Interviewer: The target is an N-acetyltransferase from Bacillota: MVLVTNTVISADPVSLEKELIEIYQRAYVSMPAYAYTERSEIEHYLKWLRRRAGEGFLLARVESQAVGFIAVDDHWKTWYGENVGAVHELVVDPRYQGRGIGRQLLRKGIQFLQDRGVRRIELWVGERNDKAHKFYRSEGFVDAGKWGKWVRMLKELW

The starting design is a 65-residue minibinder: MIKEILKELFKIMEGGSPNVFLNRLRELLKEYKDDEEVYSVLEEIYNSGDDPEAIKEIFKKYLGI

Folding the sequences together gives this model.
């Protein structure tokens, strides 16, 4: 209870790369089909996320410990030619799950996108990742197609 | 060489999201714009974007998988 109320969401510089790699690895240990598994690939992926997101790369901390992150991109061009906001990645350390941290991260990311004038958000969730799919539905995302093992989800912003 | 390019894209398709794949494909289309053979294959992949099974058939054709 107290840990949820003390969560801090903020933009993060590159100084925590090791911690973020470890969070990513732990978050996907049971879902390797939807993630990079090699450390060098994860490092490259995290650099890409930071480059796309800029200030939209948000870190969750509990008592100074990194416990999750989100990367949102306010200038993504979809496969279908639309300009949207994108949630490229959202992970929470499984040791801290069930405390609302993922929801806090997502809502802060959406607010960042809204402040930048984004009206529509796209994300991709693994087709067998039922927990994440249900979570995004509960946050107003709707199914909008498939691409291989991935489900496309969209959220309209007013 | 086209096989090395396609091996990279195939690996991304296996481990990365569609947006990571699309981003890399866009970079490669720009990089190889003047290489007609490479560009033609990349463009075939790009134009099959809404059909990942068609993309897999392109990989099978060129990589023998």

What is the site like?

Designer: It is rich in aromatics, including the target's W48, W76, W79, W124, W147 and W150, interspersed with charged residues such as E41, E122 and K149. Every structure and effect on binding here comes from computation, not experiment.

Interviewer: The binder's K11, in helix 1, forms a salt bridge with target E41. Is predicted binding gained or reduced with K11→H?

Designer: Neither; it's about the same. Histidine makes no lasting contact, so the bridge seems dispensable. The starting design remains the current lead.

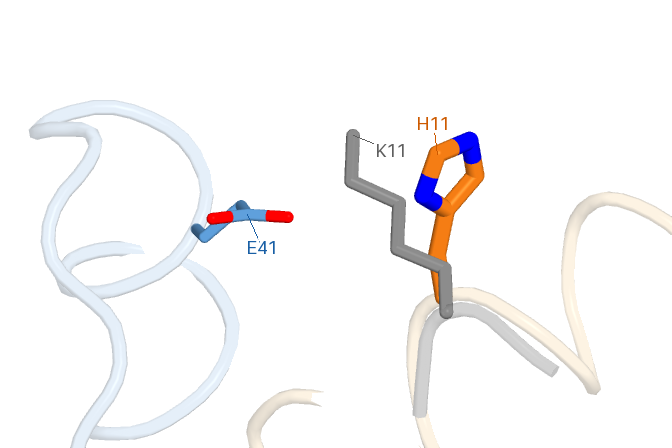
K11→H near target E41, with the old side chain gray, the new one orange and target residues blue. The close-ups each come from a single predicted structure, whose polar contacts are dashed; only those that persist from model to model count as bonds in the text.

Interviewer: N19, in helix 2, hydrogen-bonds to target W76, E122 and W124. Does N19→M, together with K11→N, improve modelled binding?

Designer: No, it's far worse. The salt bridge goes, and methionine packs into the pocket without hydrogen bonds. Since the bridge seems dispensable, I suspect position 19.

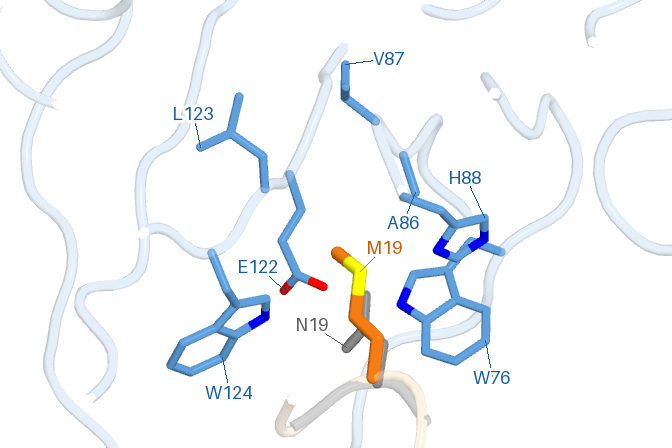
N19→M among target W76, H88, E122 and W124.

Interviewer: N23, also in helix 2, rests against target W48 and W76. What does N23→I do?

Designer: It weakens predicted binding. Isoleucine touches the same rings, so the contacts don't explain it; a branched, nonpolar side chain may fit poorly.

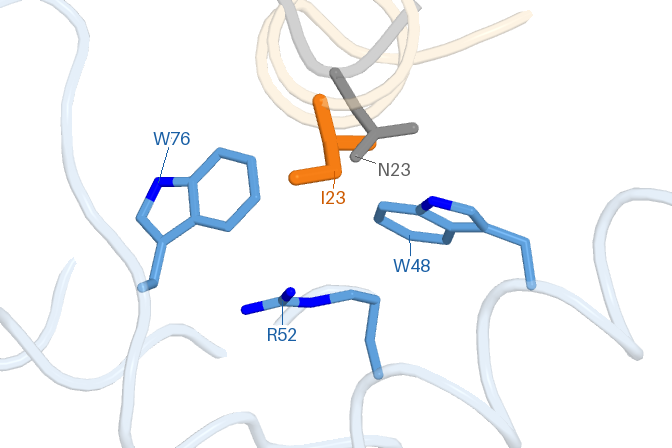
N23→I beside target W48, R52 and W76.

Interviewer: Loop residue G16 grazes target Y36 and W150, while F21 in helix 2 packs against W79 and W147. Would you estimate that G16→W with F21→D improves, impairs or maintains binding?

Designer: It likely impairs it greatly, and no reliable pose is predicted. Crowding the loop or putting a charge against tryptophans could each be responsible.

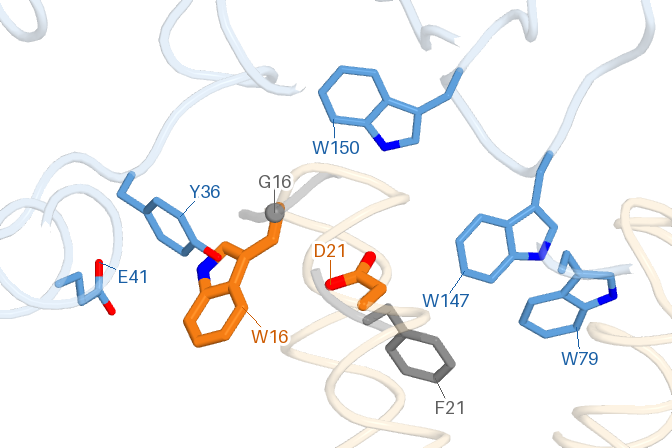
G16→W and F21→D with target Y36, W79, W147 and W150.

Interviewer: P52, in helix 4, lies against target W147. If the binder carried P52→A, plus N23→G beside target W48 and W76, would modelled binding get stronger?

Designer: No, it would stay about level. Alanine keeps its contact, while glycine only brushes its tryptophans. New packing, of N19 against target W124 and D50 against target Y80, may compensate.

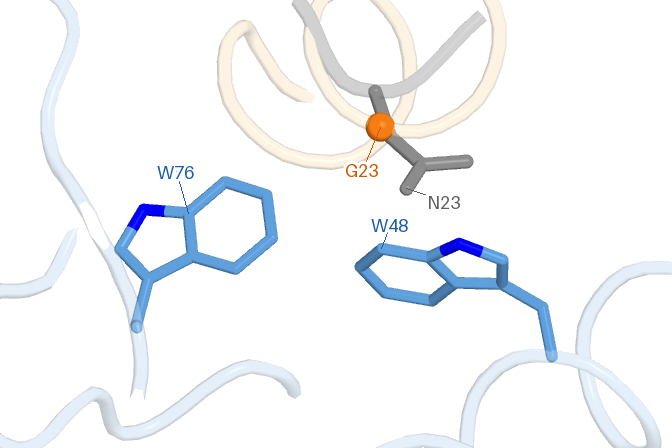
N23→G beside target W48 and W76.

Interviewer: Would ordering N19→W, replacing the asparagine bonded to target W76, E122 and W124, give me a better binder?

Designer: No, a worse one is predicted. Tryptophan packs widely and bonds to target Y45, but the original hydrogen bonds vanish, as does E14's to target K149. Extra packing apparently cannot replace them.

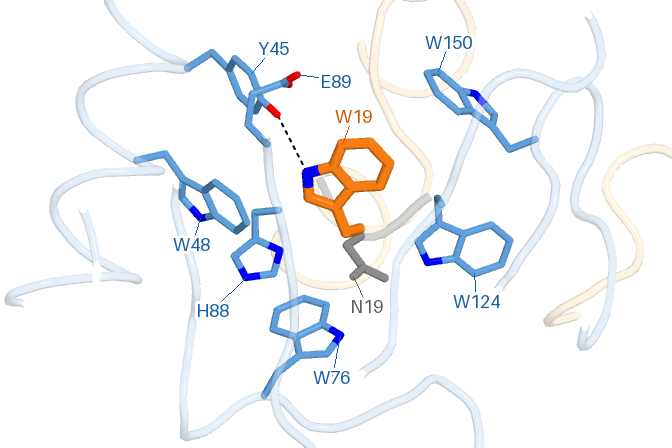
N19→W among target Y45, W48, W76, H88, W124 and W150.

Interviewer: In helix 1, M13 leans on target W147, and G15 skims A35 and Y36. Is binding gained or reduced with M13→E and G15→Q?

Designer: Neither, by prediction. Glutamate still meets W147, glutamine packs against Y36, and G16 gains a backbone hydrogen bond to target W150. The mutations may offset each other, or each matter little.

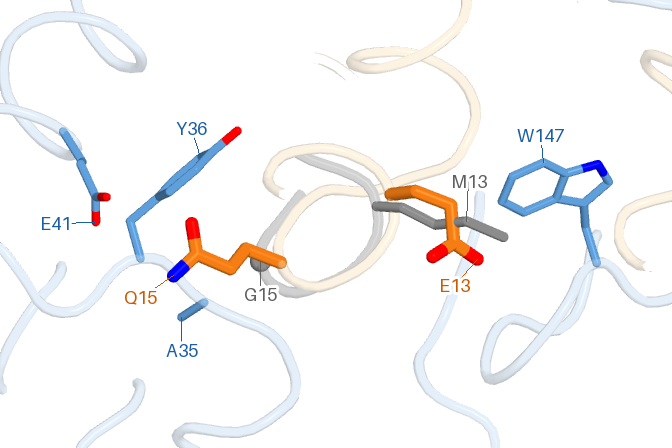
G15→Q and M13→E with target A35, Y36 and W147.

Interviewer: Does G15→R alone, at that light contact with target A35 and Y36, make it bind better?

Designer: Yes, predicted binding goes up, and this becomes the current lead. Arginine lies against Y36, and G16 gains the backbone bond to target W150. Both may help, though the glutamine variant has them too, so contacts alone don't explain the gain.

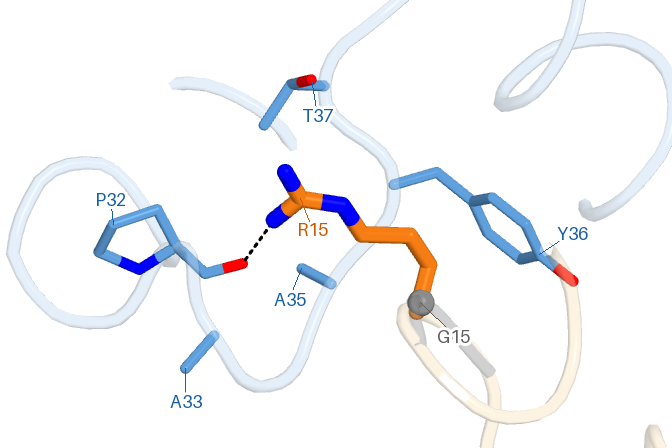
G15→R near target P32, A35 and Y36.

Interviewer: N19 retains its hydrogen bonds, and loop residue G49 has a backbone bond to target W147. What does N19→L with G49→W do?

Designer: It sharply weakens modelled binding. Tryptophan keeps the backbone bond and adds packing against target W79 and Y80, while leucine packs without hydrogen bonds. Losing those is a plausible cause, although the mutations aren't separated.

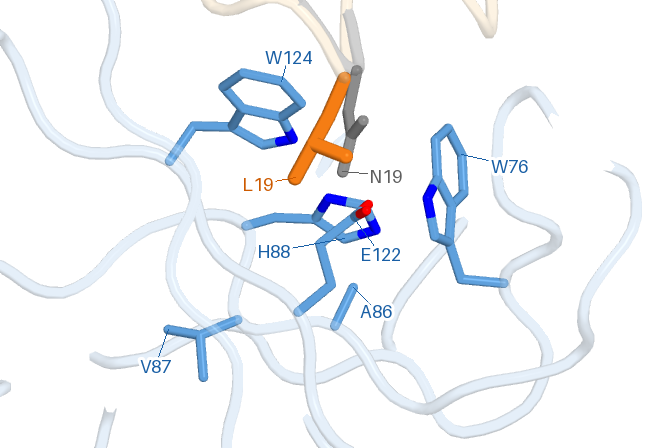
N19→L among target W76, H88, E122 and W124.

Interviewer: P18, in helix 2, nestles against target W124, W147 and W150. What's your estimate for P18→D?

Designer: It likely impairs binding severely, with no dependable pose predicted. Burying a carboxylate among aromatic rings is probably costly, because it must shed its water.

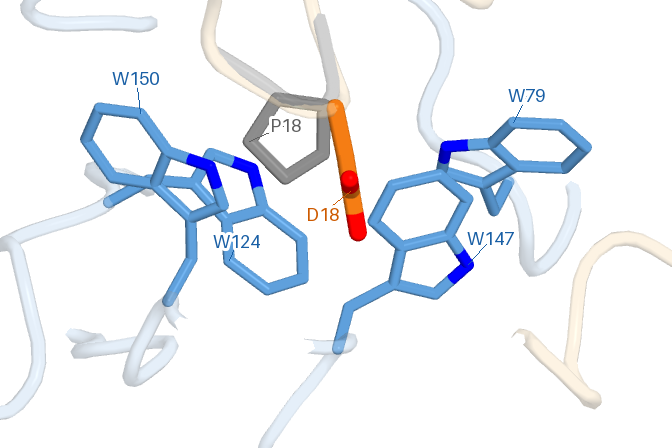
P18→D, laid onto the earlier design's pose, with target W124, W147 and W150.

Interviewer: I12, in helix 1, only just reaches target Y36. If the binder carried I12→G, would binding strengthen?

Designer: No, it's expected to stay about the same. Glycine makes no stable contact, R15 gains a salt bridge to target E41, and P52 leaves target G148. The isoleucine seems to contribute little to the interface.

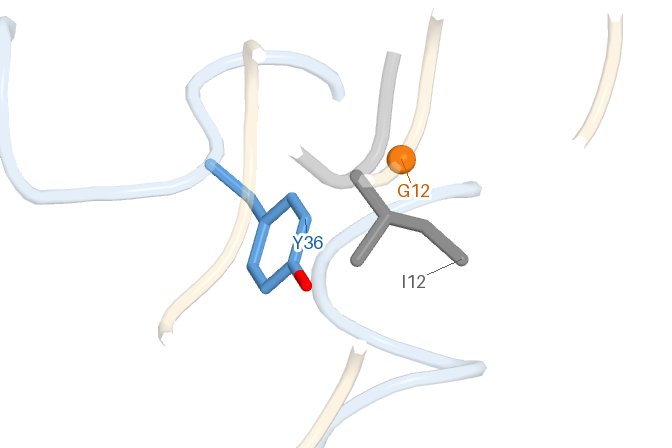
I12→G near target Y36.

Interviewer: Back to the proline against target W124, W147 and W150: would ordering P18→I give me a better binder?

Designer: No, a far worse one in prediction. Isoleucine trades target W150 for W79. Despite new bonds from binder R15 and Y46, S17 loses target W150, N19 its bond to E122, and F21 its packing against W147. Proline's compact ring probably seats this whole stretch.

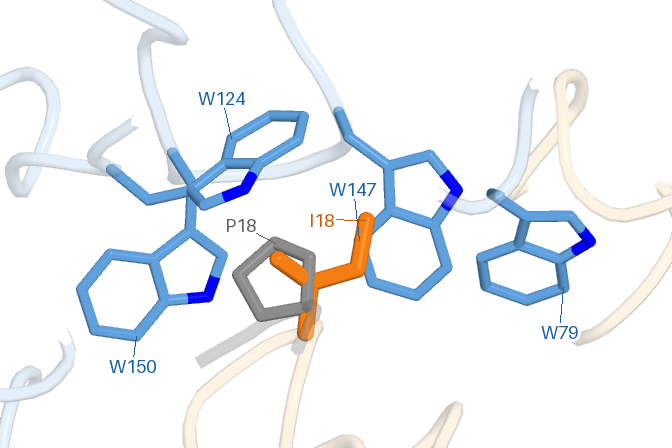
P18→I among target W79, W124, W147 and W150.

Interviewer: The current lead's R15 lies against target Y36. Is binding gained or reduced with R15→F?

Designer: Predicted binding is reduced. Phenylalanine merely skims the target loop from A33 to Y36, suggesting that a long, flexible side chain settles there more easily than a rigid ring.

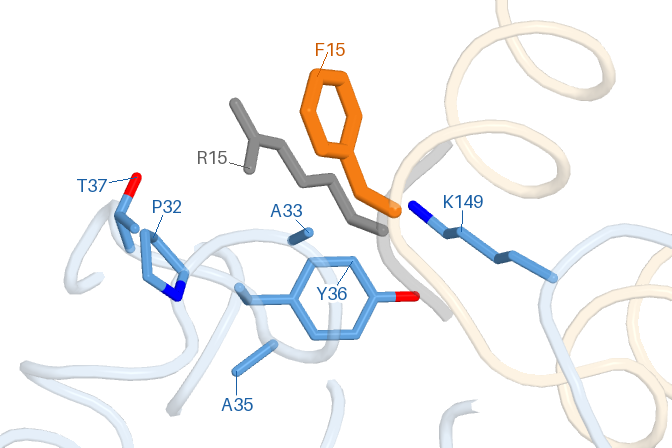
R15→F near target A33, A35 and Y36.

Interviewer: K11 now only grazes target E41. Does K11→Q improve binding?

Designer: No, computed binding stays about the same. Glutamine has no persistent partner, R15 pairs with target E41, and P52 loses target G148. Position 11 again looks peripheral.

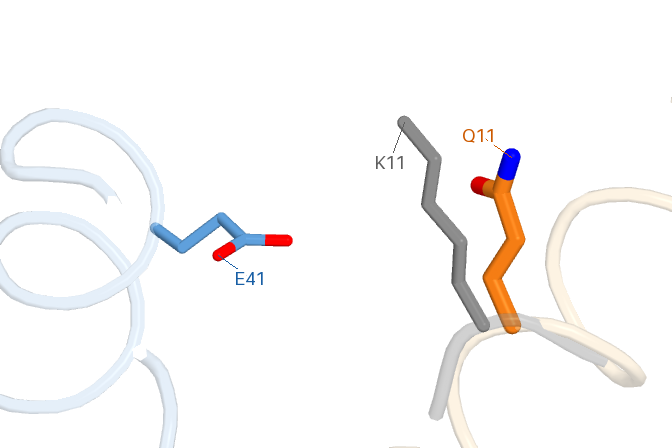
K11→Q near target E41.

Interviewer: N23 still rests against target W48 and W76, and P52 against W147 and G148. What do N23→S and P52→A do together?

Designer: They strengthen predicted binding, and both join R15 in the current lead. Serine keeps the packing and hydrogen-bonds to W48, while alanine retains W147. D50 gains a hydrogen bond to target Y80, and I55 meets W147. Serine's small polar side chain may be the advantage, but neither mutation is tested alone.

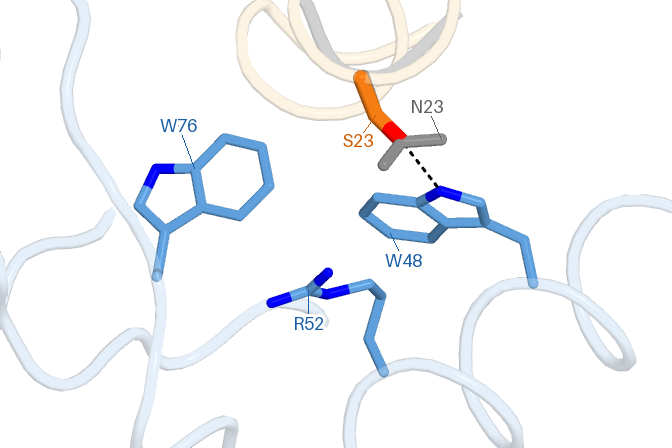
N23→S beside target W48, R52 and W76.

Interviewer: V20, in helix 2, contacts target Y45 and W48. Do you expect V20→A to improve, impair or maintain binding?

Designer: I expect it to maintain binding. Alanine keeps W48, and R15 bonds to the backbone of target P32. That may offset the losses, which include G16 and S17 leaving target W150 and L25 leaving W79.

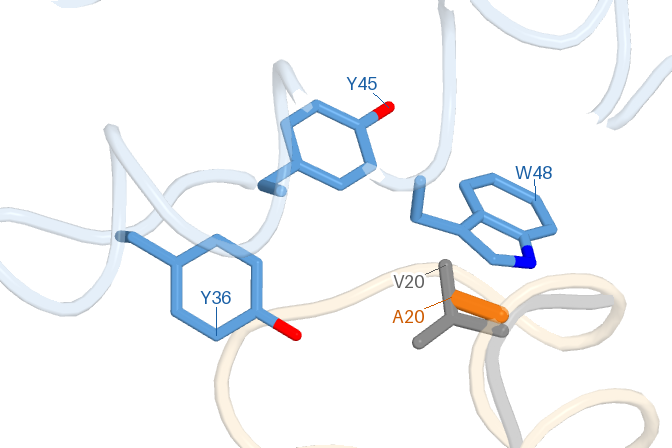
V20→A near target Y36, Y45 and W48.

Interviewer: E14, in helix 1, has a backbone bond to target K149, and loop residue D50 bonds to and packs against Y80. With E14→V and D50→H, would binding get stronger?

Designer: No, modelled binding would hold steady. Valine preserves the backbone bond, and histidine keeps the packing without the hydrogen bond, which suggests that bond isn't essential.

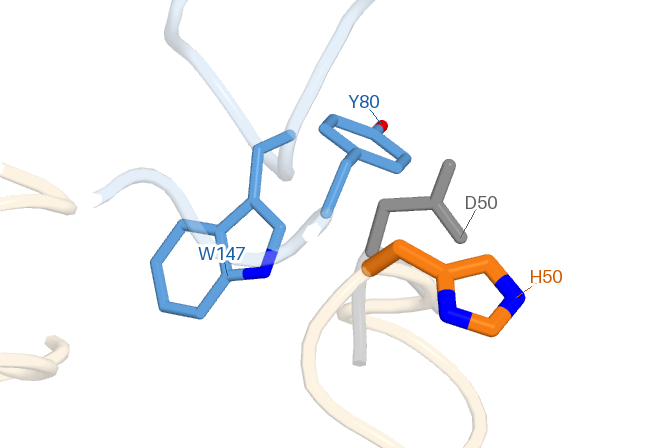
D50→H beside target Y80 and W147.

Interviewer: Which design comes out best overall?

Designer: The one carrying G15→R, N23→S and P52→A, with a confidently modelled interface and far better predicted binding than the start: MIKEILKELFKIMERGSPNVFLSRLRELLKEYKDDEEVYSVLEEIYNSGDDAEAIKEIFKKYLGI

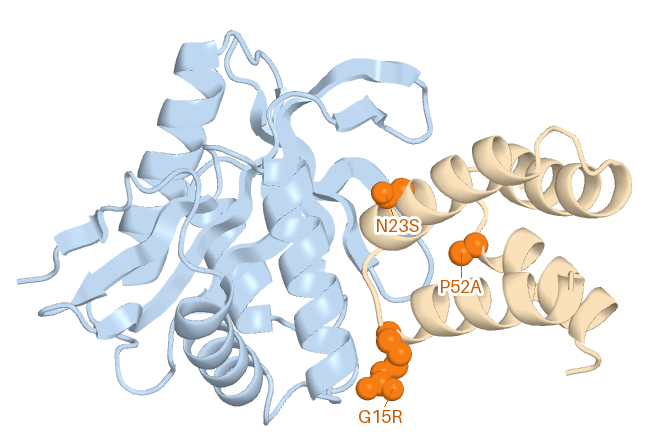
The final complex, with the target pale blue, the binder pale orange and side chains that differ from the start as orange spheres.

Interviewer: What does this target want from a binder?

Designer: The predictions favor helix 2 fitting closely among the target's tryptophans, with compact proline at binder position 18 and hydrogen-bonding asparagine at 19. Binder F21, L22 and L25 supply nonpolar packing around target W79, while R26 bonds to the backbone of target K77 and T78.

They also favor arginine at 15, against target Y36, and small, polar serine at 23 paired with alanine at 52. Binder positions 11, 12, 14, 20 and 50 appear more tolerant.

They argue against aspartate or isoleucine at 18, larger hydrophobic residues at 19, isoleucine at 23, phenylalanine at 15, and bulk at 16 combined with charge at 21. Even on this aromatic surface, shape and well-placed hydrogen bonds seem to count for more than added hydrophobic bulk.